Side-chain changes in a nanobody against a DUF3828 protein

The surface covered by this nanobody combined a helical face, a neighbouring strand and a loop running into an acidic patch. It belonged to a DUF3828 domain-containing protein from Gammaproteobacteria. Every structure and binding verdict here was computed, with nothing measured.

Target sequence: MKHLIITILLFASVVAKADDSKEIDLLAKPILELFKKGDISNVGSKALANSSISDYISKADLVQTDSQFYGYLNVLGEFYSVELIHQQGIEGTFITRWYVLKYKRQPALISLEFYKAKDKWEVHSINLKLELDDYFEERSKIEIGKLGIKES

Starting nanobody: DVQLVESGGGLVQPGGSLRLSCAASGFTFSRYLMGWFRQAPGKEREFIGTIDVRNGYTWYAVSEKGRFTISRDNSKNTLYLQMNSLRPEDTAVYYCARQNYISIGNLVRYWGQGTLVTVSS

Predicted starting complex, target first:
């Protein structure tokens, strides 16, 4: 009885999180494949192509982001791997995943944000962090902002 | 407060050159990406190029093909745009912008007020 109750609670938590995780994995996979293939000229445009937020993003912003992803990453040398290093967010609503891209010259840190407004997850943003300190600081601000708590 | 003040705009003849400046204050200049944008009358704002102020690396929109050069002077907290071989189509208000990271969907930029460049005979 105690083992079943613990298993059910963990299973229910894992099932709910596993269902979201499976949907988020399906959204993330084609984006991560761009980095693996070295197809990085249009990462921002491709990441948001089927997302509701794309209707509110200017063509200038898309061109800028694609150019900046390419320009920044293209000088880091040979690509080796991409790995999920952390996930955090509001379960069922908003998930941020951080990935490290390993290049010969230095790592690059990206994040994908996912939002579930009603019944489907969508890619909400793709970000390239310039420094590790920015990764930790921005994560705290995003969590505070999504909860409606004013940053100070 | 973050402040960006562009200067150096004006009237220039086709084929001429002009250097724009962007004076930055209210933040640690050497920690950010800075960019140049322009907006011609009746058109959307157009991306010109970016500099990573930390290391001086630059990259440009494909359409700008070597006529424009972005640089910075960290001792003066100043960003520059050197524009050569100017054409009437380069007539626009030119803006500098600061951004914390490369992002789509979650990008926060701080904008200057702009400086007008007019290329005309």
């Amino acid at each position: 009885m105690k083992h079943l109750i613990i298993t059910i609670l963990l299973f229910a938590s894992v099932v709910a999180k596993a269902d979201d995780s499976k949907e988020i994995d399906l959204l993330a996979k084609p984006i991560l494949e761009l980095f693996k293939k070295g197809d990085i000229s249009n990462v921002g445009s491709k990441a948001l192509a089927n997302s509701s937020i794309s209707d509110y993003i200017s063509k200038a912003d898309l061109v800028q982001t694609d150019s900046q992803f390419y320009g920044y990453l293209n000088v880091l040398g040979e690509f080796y791997s991409v790995e999920l290093i952390h996930q955090q967010g509001i379960e069922g609503t908003f998930i941020t995943r951080w990935y490290v891209l390993k290049y010969k010259r230095q790592p690059a840190l990206i994040s994908l944000e996912f939002y579930k407004a009603k019944d489907k997850w969508e890619v909400h943003s793709i970000n390239l962090k310039l420094e590790l300190d920015d990764y930790f600081e921005e994560r705290s601000k995003i969590e505070i902002g999504k909860l409606g708590i004013k940053e100070s | 407060d973050v402040q960006l003040v562009e200067s150096g705009g004006g009237l220039v003849q086709p084929g001429g050159s002009l250097r724009l400046s962007c004076a930055a204050s209210g933040f640690t200049f050497s920690r950010y990406l800075m960019g140049w944008f322009r907006q011609a009358p009746g058109k959307e704002r157009e991306f010109i190029g970016t500099i990573d102020v930390r290391n001086g690396y630059t990259w440009y929109a494909v359409s700008e093909k070597g006529r424009f050069t972005i640089s910075r002077d960290n001792s003066k907290n100043t960003l520059y745009l050197q524009m050569n071989s100017l054409r009437p189509e380069d007539t626009a208000v030119y803006y500098c912008a600061r951004q914390n990271y490369i992002s789509i969907g979650n990008l926060v930029r701080y904008w200057g007020q702009g400086t007008l460049v007019t290329v005309s005979s």

Numbering is sequential along each chain, with no antibody scheme. Each mutant was built on and compared with the parent, meaning the best design at that point.

The first mutant changed D to Y at position 52 in CDR2, where the aspartate only grazed target Y72. The takeaway was that predicted binding improved greatly. The tyrosine rested against target Y72 and L130 and hydrogen bonded to E131 and the L130 backbone. It probably filled space the aspartate could not reach, while removing a negative charge near E131. This mutant became the parent.

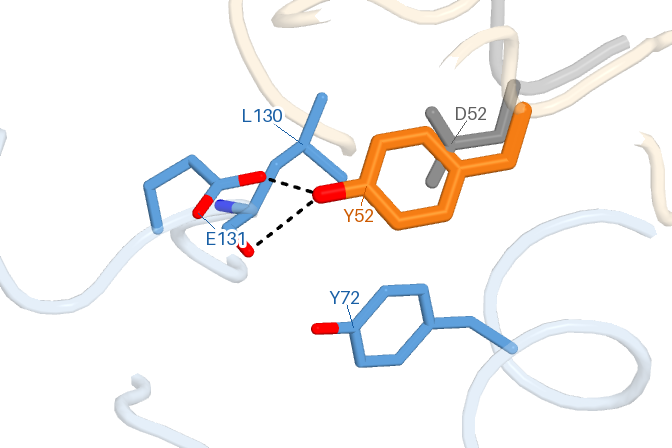
D to Y at position 52, with the old side chain gray, the new one orange and target Y72, L130 and E131 blue. Each close-up shows one of several predicted models, with close polar atoms joined by dashes; the description keeps to bonds found in a majority of the models.

Next came I to F at position 102 and I to L at position 104, both in CDR3. I102 lay against target Q68, F69, Y72, L128 and L130, and I104 sat among target G44, L48, I57, D61, L62 and T65. Both made backbone hydrogen bonds to the target strand. The mutant was predicted to lose much of its affinity. It could not be placed reliably, so a poor fit of either new shape was only a guess.

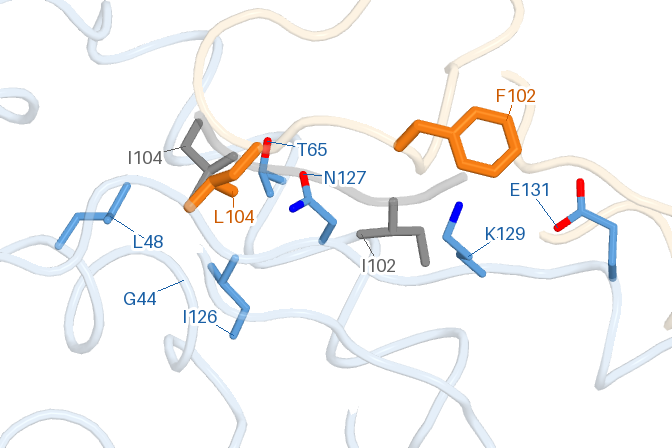
I to F at position 102 and I to L at position 104, near target L48, T65, I126 and N127.

Another mutant paired I to F at position 104, in that largely hydrophobic pocket, with G to L at position 105, where glycine brushed target L48, I53, I57, H124 and S125. Modelled binding was severely impaired. No dependable complex emerged, although two larger neighbours may have crowded the site.

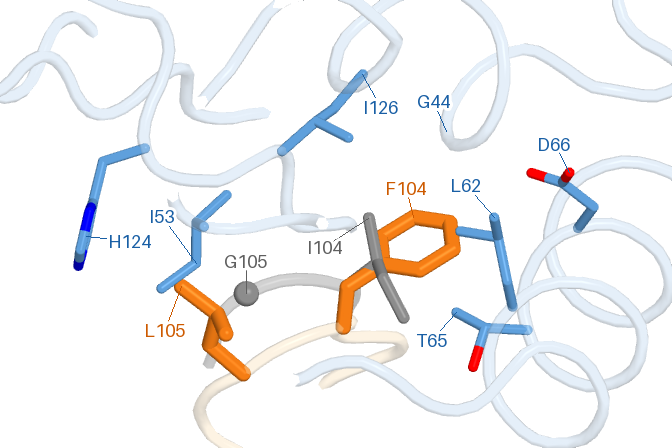
I to F at position 104 and G to L at position 105, near target I53, L62, H124 and I126.

W to K at position 59 in CDR2 was combined with I to K at pocket position 104. The tryptophan had covered target Q68, G71 and Y72. In the prediction, this binder fell far short of the parent. Its placement was uncertain, but putting charges where greasy side chains had packed would plausibly be costly.

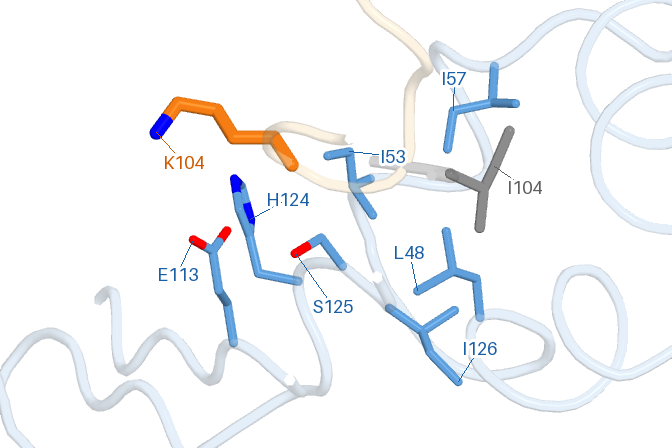
I to K at position 104, with the mutant laid onto the parent's pose near target L48, I53, I57 and I126.

Q to L at position 99 replaced a CDR3 residue that hydrogen bonded to target Q64 and Q68. According to the model, this likely diminished binding a great deal. There was no trustworthy structure to inspect, but leucine's side chain cannot make those bonds, which suggested that the amide mattered.

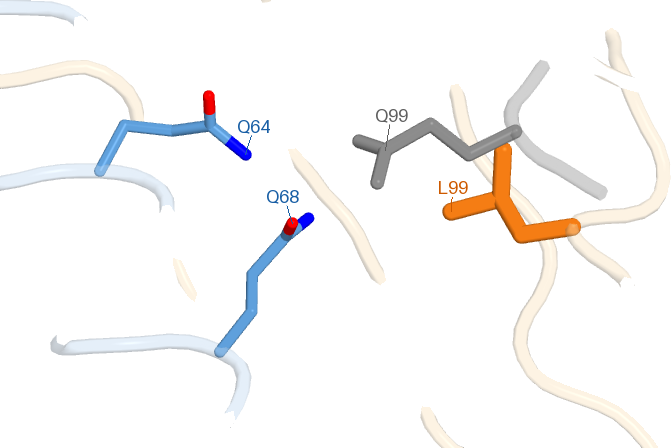
Q to L at position 99, with target Q64 and Q68.

R to K at position 31 in CDR1 came with W to Y at position 59. The arginine had formed a salt bridge with target D134, while the tryptophan lay on the helix. Judged against the parent, the predicted hold was far looser. Keeping the charge and an aromatic ring was apparently not enough, and no reliable geometry showed why.

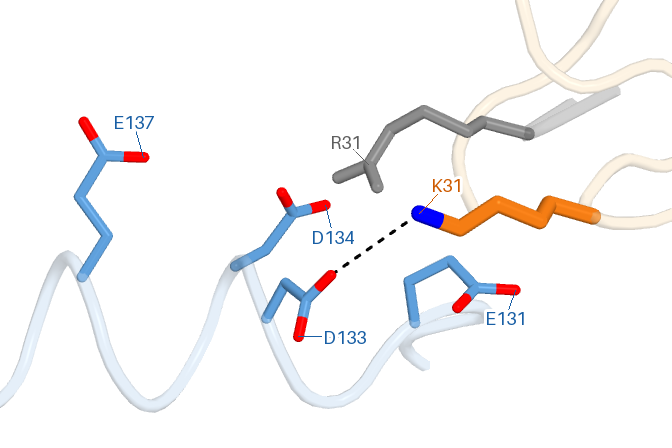
R to K at position 31, with target E131, D133, D134 and E137.

In CDR2, Y to V at position 52 was paired with R to Y at position 54. Y52 had touched target Y72, L130 and E131, and R54 had formed a salt bridge with that same glutamate. The upshot was that computed binding deteriorated sharply. Valine reached only target Y72, and the new tyrosine hydrogen bonded to target Q106. Losing both links to E131 was a likely cause.

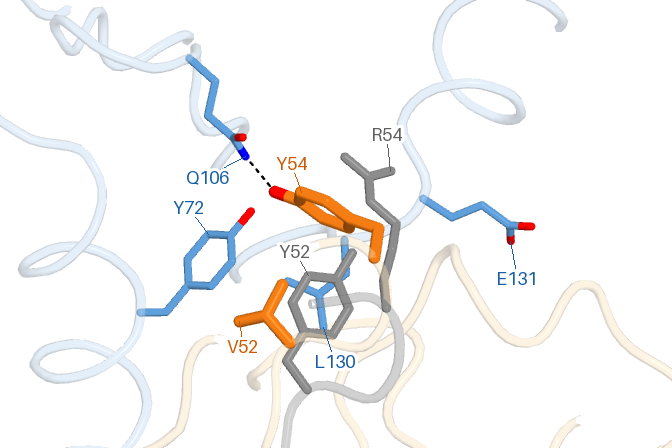
Y to V at position 52 and R to Y at position 54, with target Y72, Q106, L130 and E131.

R to I at position 31 and I to S at position 104 replaced the partner of target D134 and the pocket residue together. This mutant was expected to lose a great deal of affinity. I31 made no lasting contact. S104 kept the backbone pairing with target I126 and added a hydrogen bond there, but packed only against L48. The emptier pocket, the missing salt bridge or both could have been responsible.

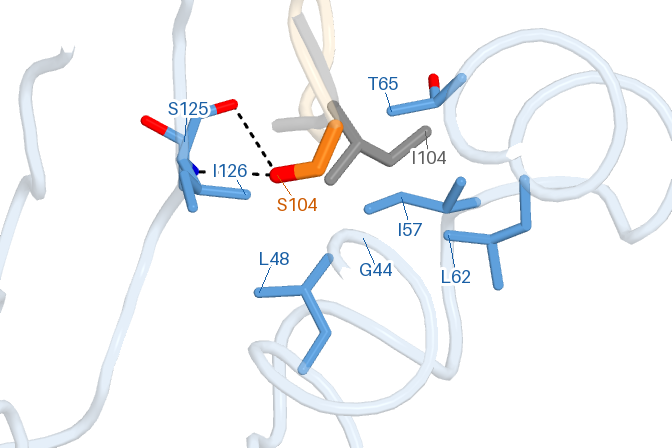
I to S at position 104, near target L48, I57, L62 and I126.

T to L at position 50 in CDR2 was tried with W to H at position 59. Both old residues lay against target Q68, and the threonine also hydrogen bonded to it. Predicted binding was heavily impaired. The model settled on no clear arrangement, leaving disruption around Q68 as a possible explanation.

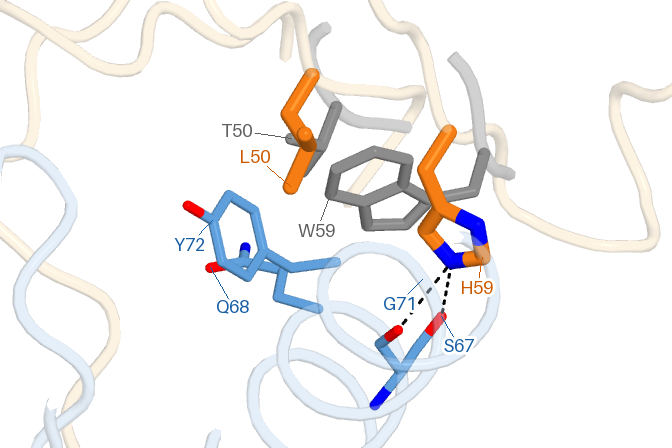
T to L at position 50 and W to H at position 59, with target S67, Q68, G71 and Y72.

R to D at position 109 reversed the charge of a CDR3 residue that made a salt bridge with target D61 and a hydrogen bond with Q64. This binder underperformed the parent in the calculation. The aspartate found no stable partner, and binder Q99 lost its bond to target Q64, while binder Y52 lost touch with target L130. Repulsion from D61 probably contributed.

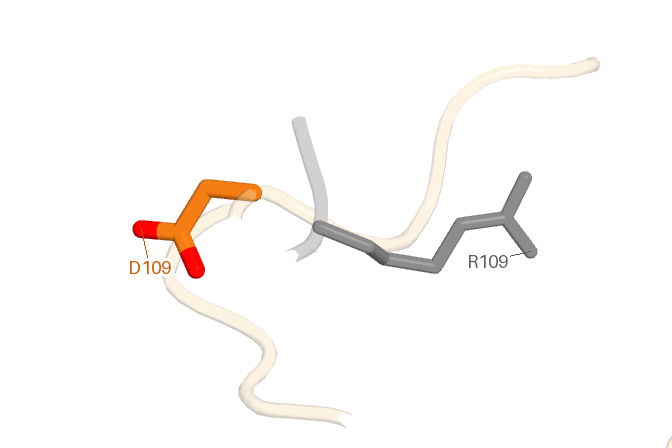
R to D at position 109, with the parent laid onto the new pose and no target residue close enough to draw.

Also in CDR3, N to G at position 100 accompanied L to I at position 107. The asparagine had skimmed target L130, and the leucine rested on target D61. Going by the model, the pair likely enhanced binding. The new residues made much the same contacts, while framework F47 gained one with target V63. The contacts did not clearly explain the gain or single out either change. Both were carried forward.

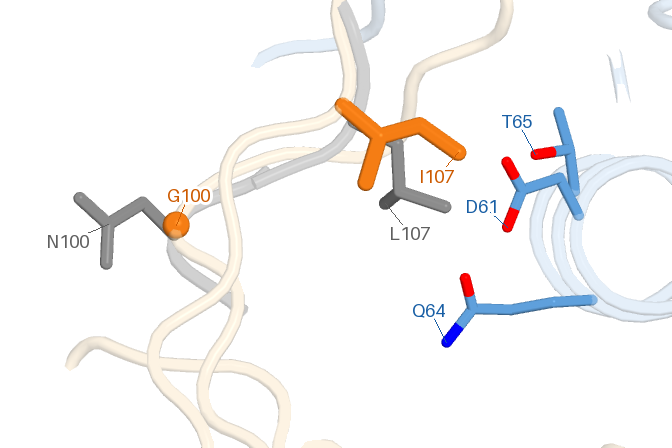
N to G at position 100 and L to I at position 107, with target D61, Q64 and T65.

That parent received G to K at position 100 and Y to D at position 101. The glycine had hardly met target L130, and the tyrosine leaned on target N127. Compared with the parent, the modelled hold was firmer. K100 formed a salt bridge with target D134, while D101 formed one with target K129 and hydrogen bonded to the L130 backbone. Matching charges to this mixed surface probably helped, though neither change was tested alone. This mutant became the parent.

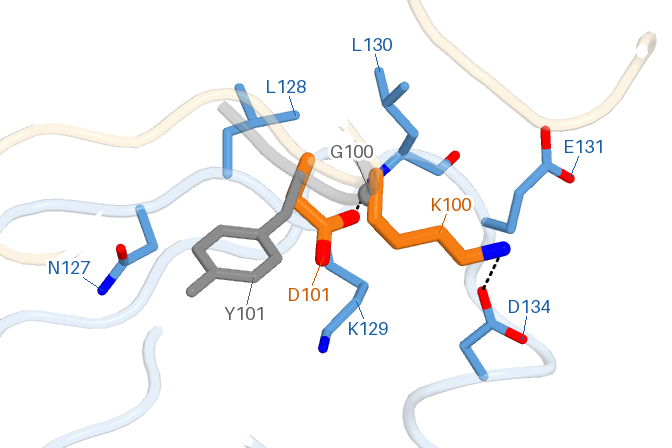
G to K at position 100 and Y to D at position 101, near target N127, K129, L130 and D134.

L to W at position 33 in CDR1 was combined with W to S at position 59. The leucine had touched target L130, and the tryptophan target Q68, G71 and Y72. The result was that predicted binding deteriorated badly. W33 reached target Q68 and Y72 as well as L130, but S59 met only S67, and binder R31 lost target E131. The added ring apparently could not substitute for the removed one, or was itself disruptive.

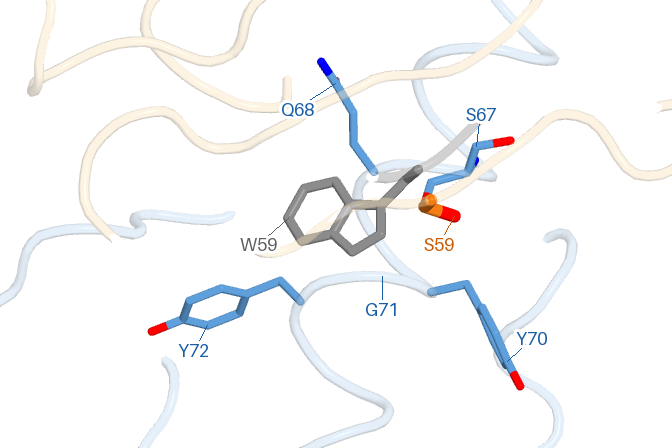
W to S at position 59, near target S67, Q68, G71 and Y72.

D to E at position 101 lengthened the acid that engaged target K129 and the L130 backbone. The mutant was predicted to keep about the parent's affinity. Glutamate retained the salt bridge without the backbone bond, suggesting that charge mattered more than exact reach. The parent stayed, with D101.

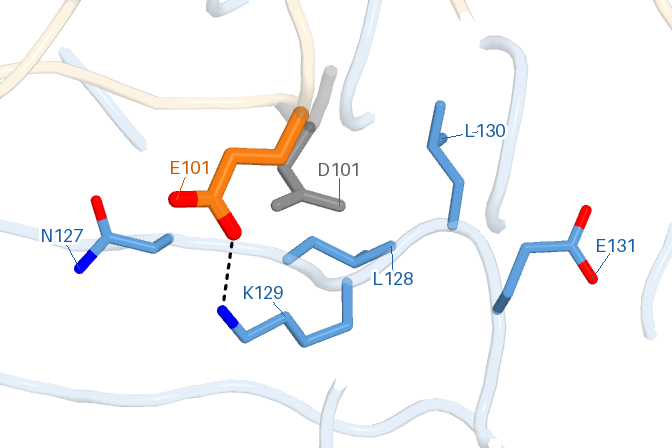
D to E at position 101, near target N127, K129 and L130.

Y to F at position 52 removed the hydroxyl from a residue that lay against target Y72 and L130 and hydrogen bonded to E131. Computed binding was strongly impaired. The phenylalanine sat against target G71 and Y72, and binder R31 lost its salt bridges to target E131 and D133, although the framework gained some contacts. The hydroxyl probably helped hold this side of the nanobody against the target loop.

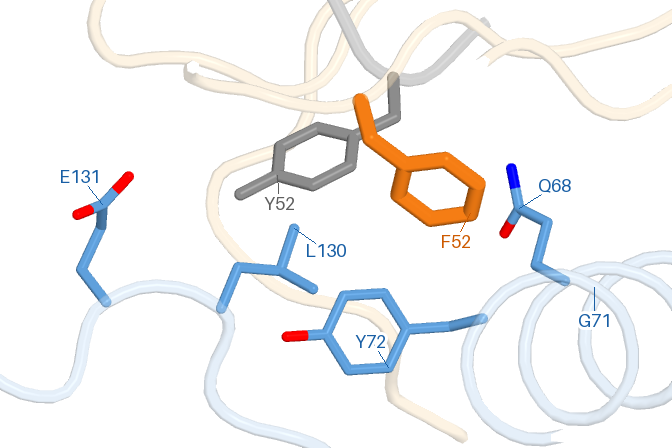
Y to F at position 52, near target G71, Y72, L130 and E131.

The best design overall carried D to Y at position 52, N to K at position 100, Y to D at position 101 and L to I at position 107. It was predicted to bind far better than the start, with a confidently modelled interface.

Final nanobody: DVQLVESGGGLVQPGGSLRLSCAASGFTFSRYLMGWFRQAPGKEREFIGTIYVRNGYTWYAVSEKGRFTISRDNSKNTLYLQMNSLRPEDTAVYYCARQKDISIGNIVRYWGQGTLVTVSS

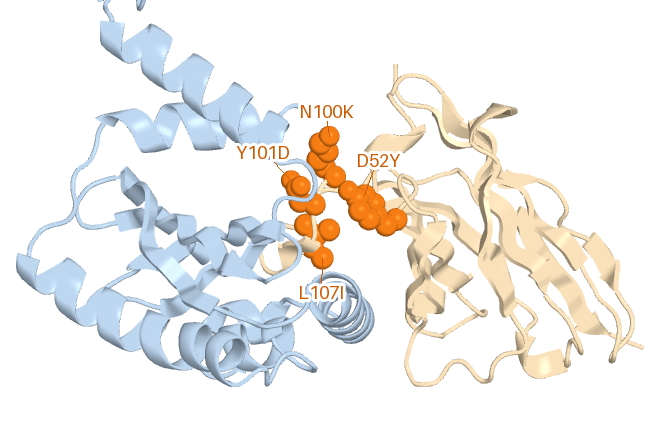
The whole final complex, with the target pale blue, the binder pale orange and side chains that differ from the start as orange spheres.

For this target, the predictions favored a CDR3 that paired its backbone with the target strand and packed isoleucines at positions 102 and 104. They also favored tyrosine at 52, hydroxyl included, and glutamine at 99 facing target Q64 and Q68. Every mutant replacing binder T50, W59, I102 or I104 fared far worse, although none of those changes was isolated.

Around that core, the predictions favored complementary charges: binder R31, R54 and K100 toward the acidic patch at target E131, D133 and D134, either acid at 101 toward target K129, and R109 toward target D61. They argued against resizing the side chain at 104 or making it polar, trading hydrogen-bonding groups at 52 or 99 for purely hydrophobic ones, and placing an acid at 109.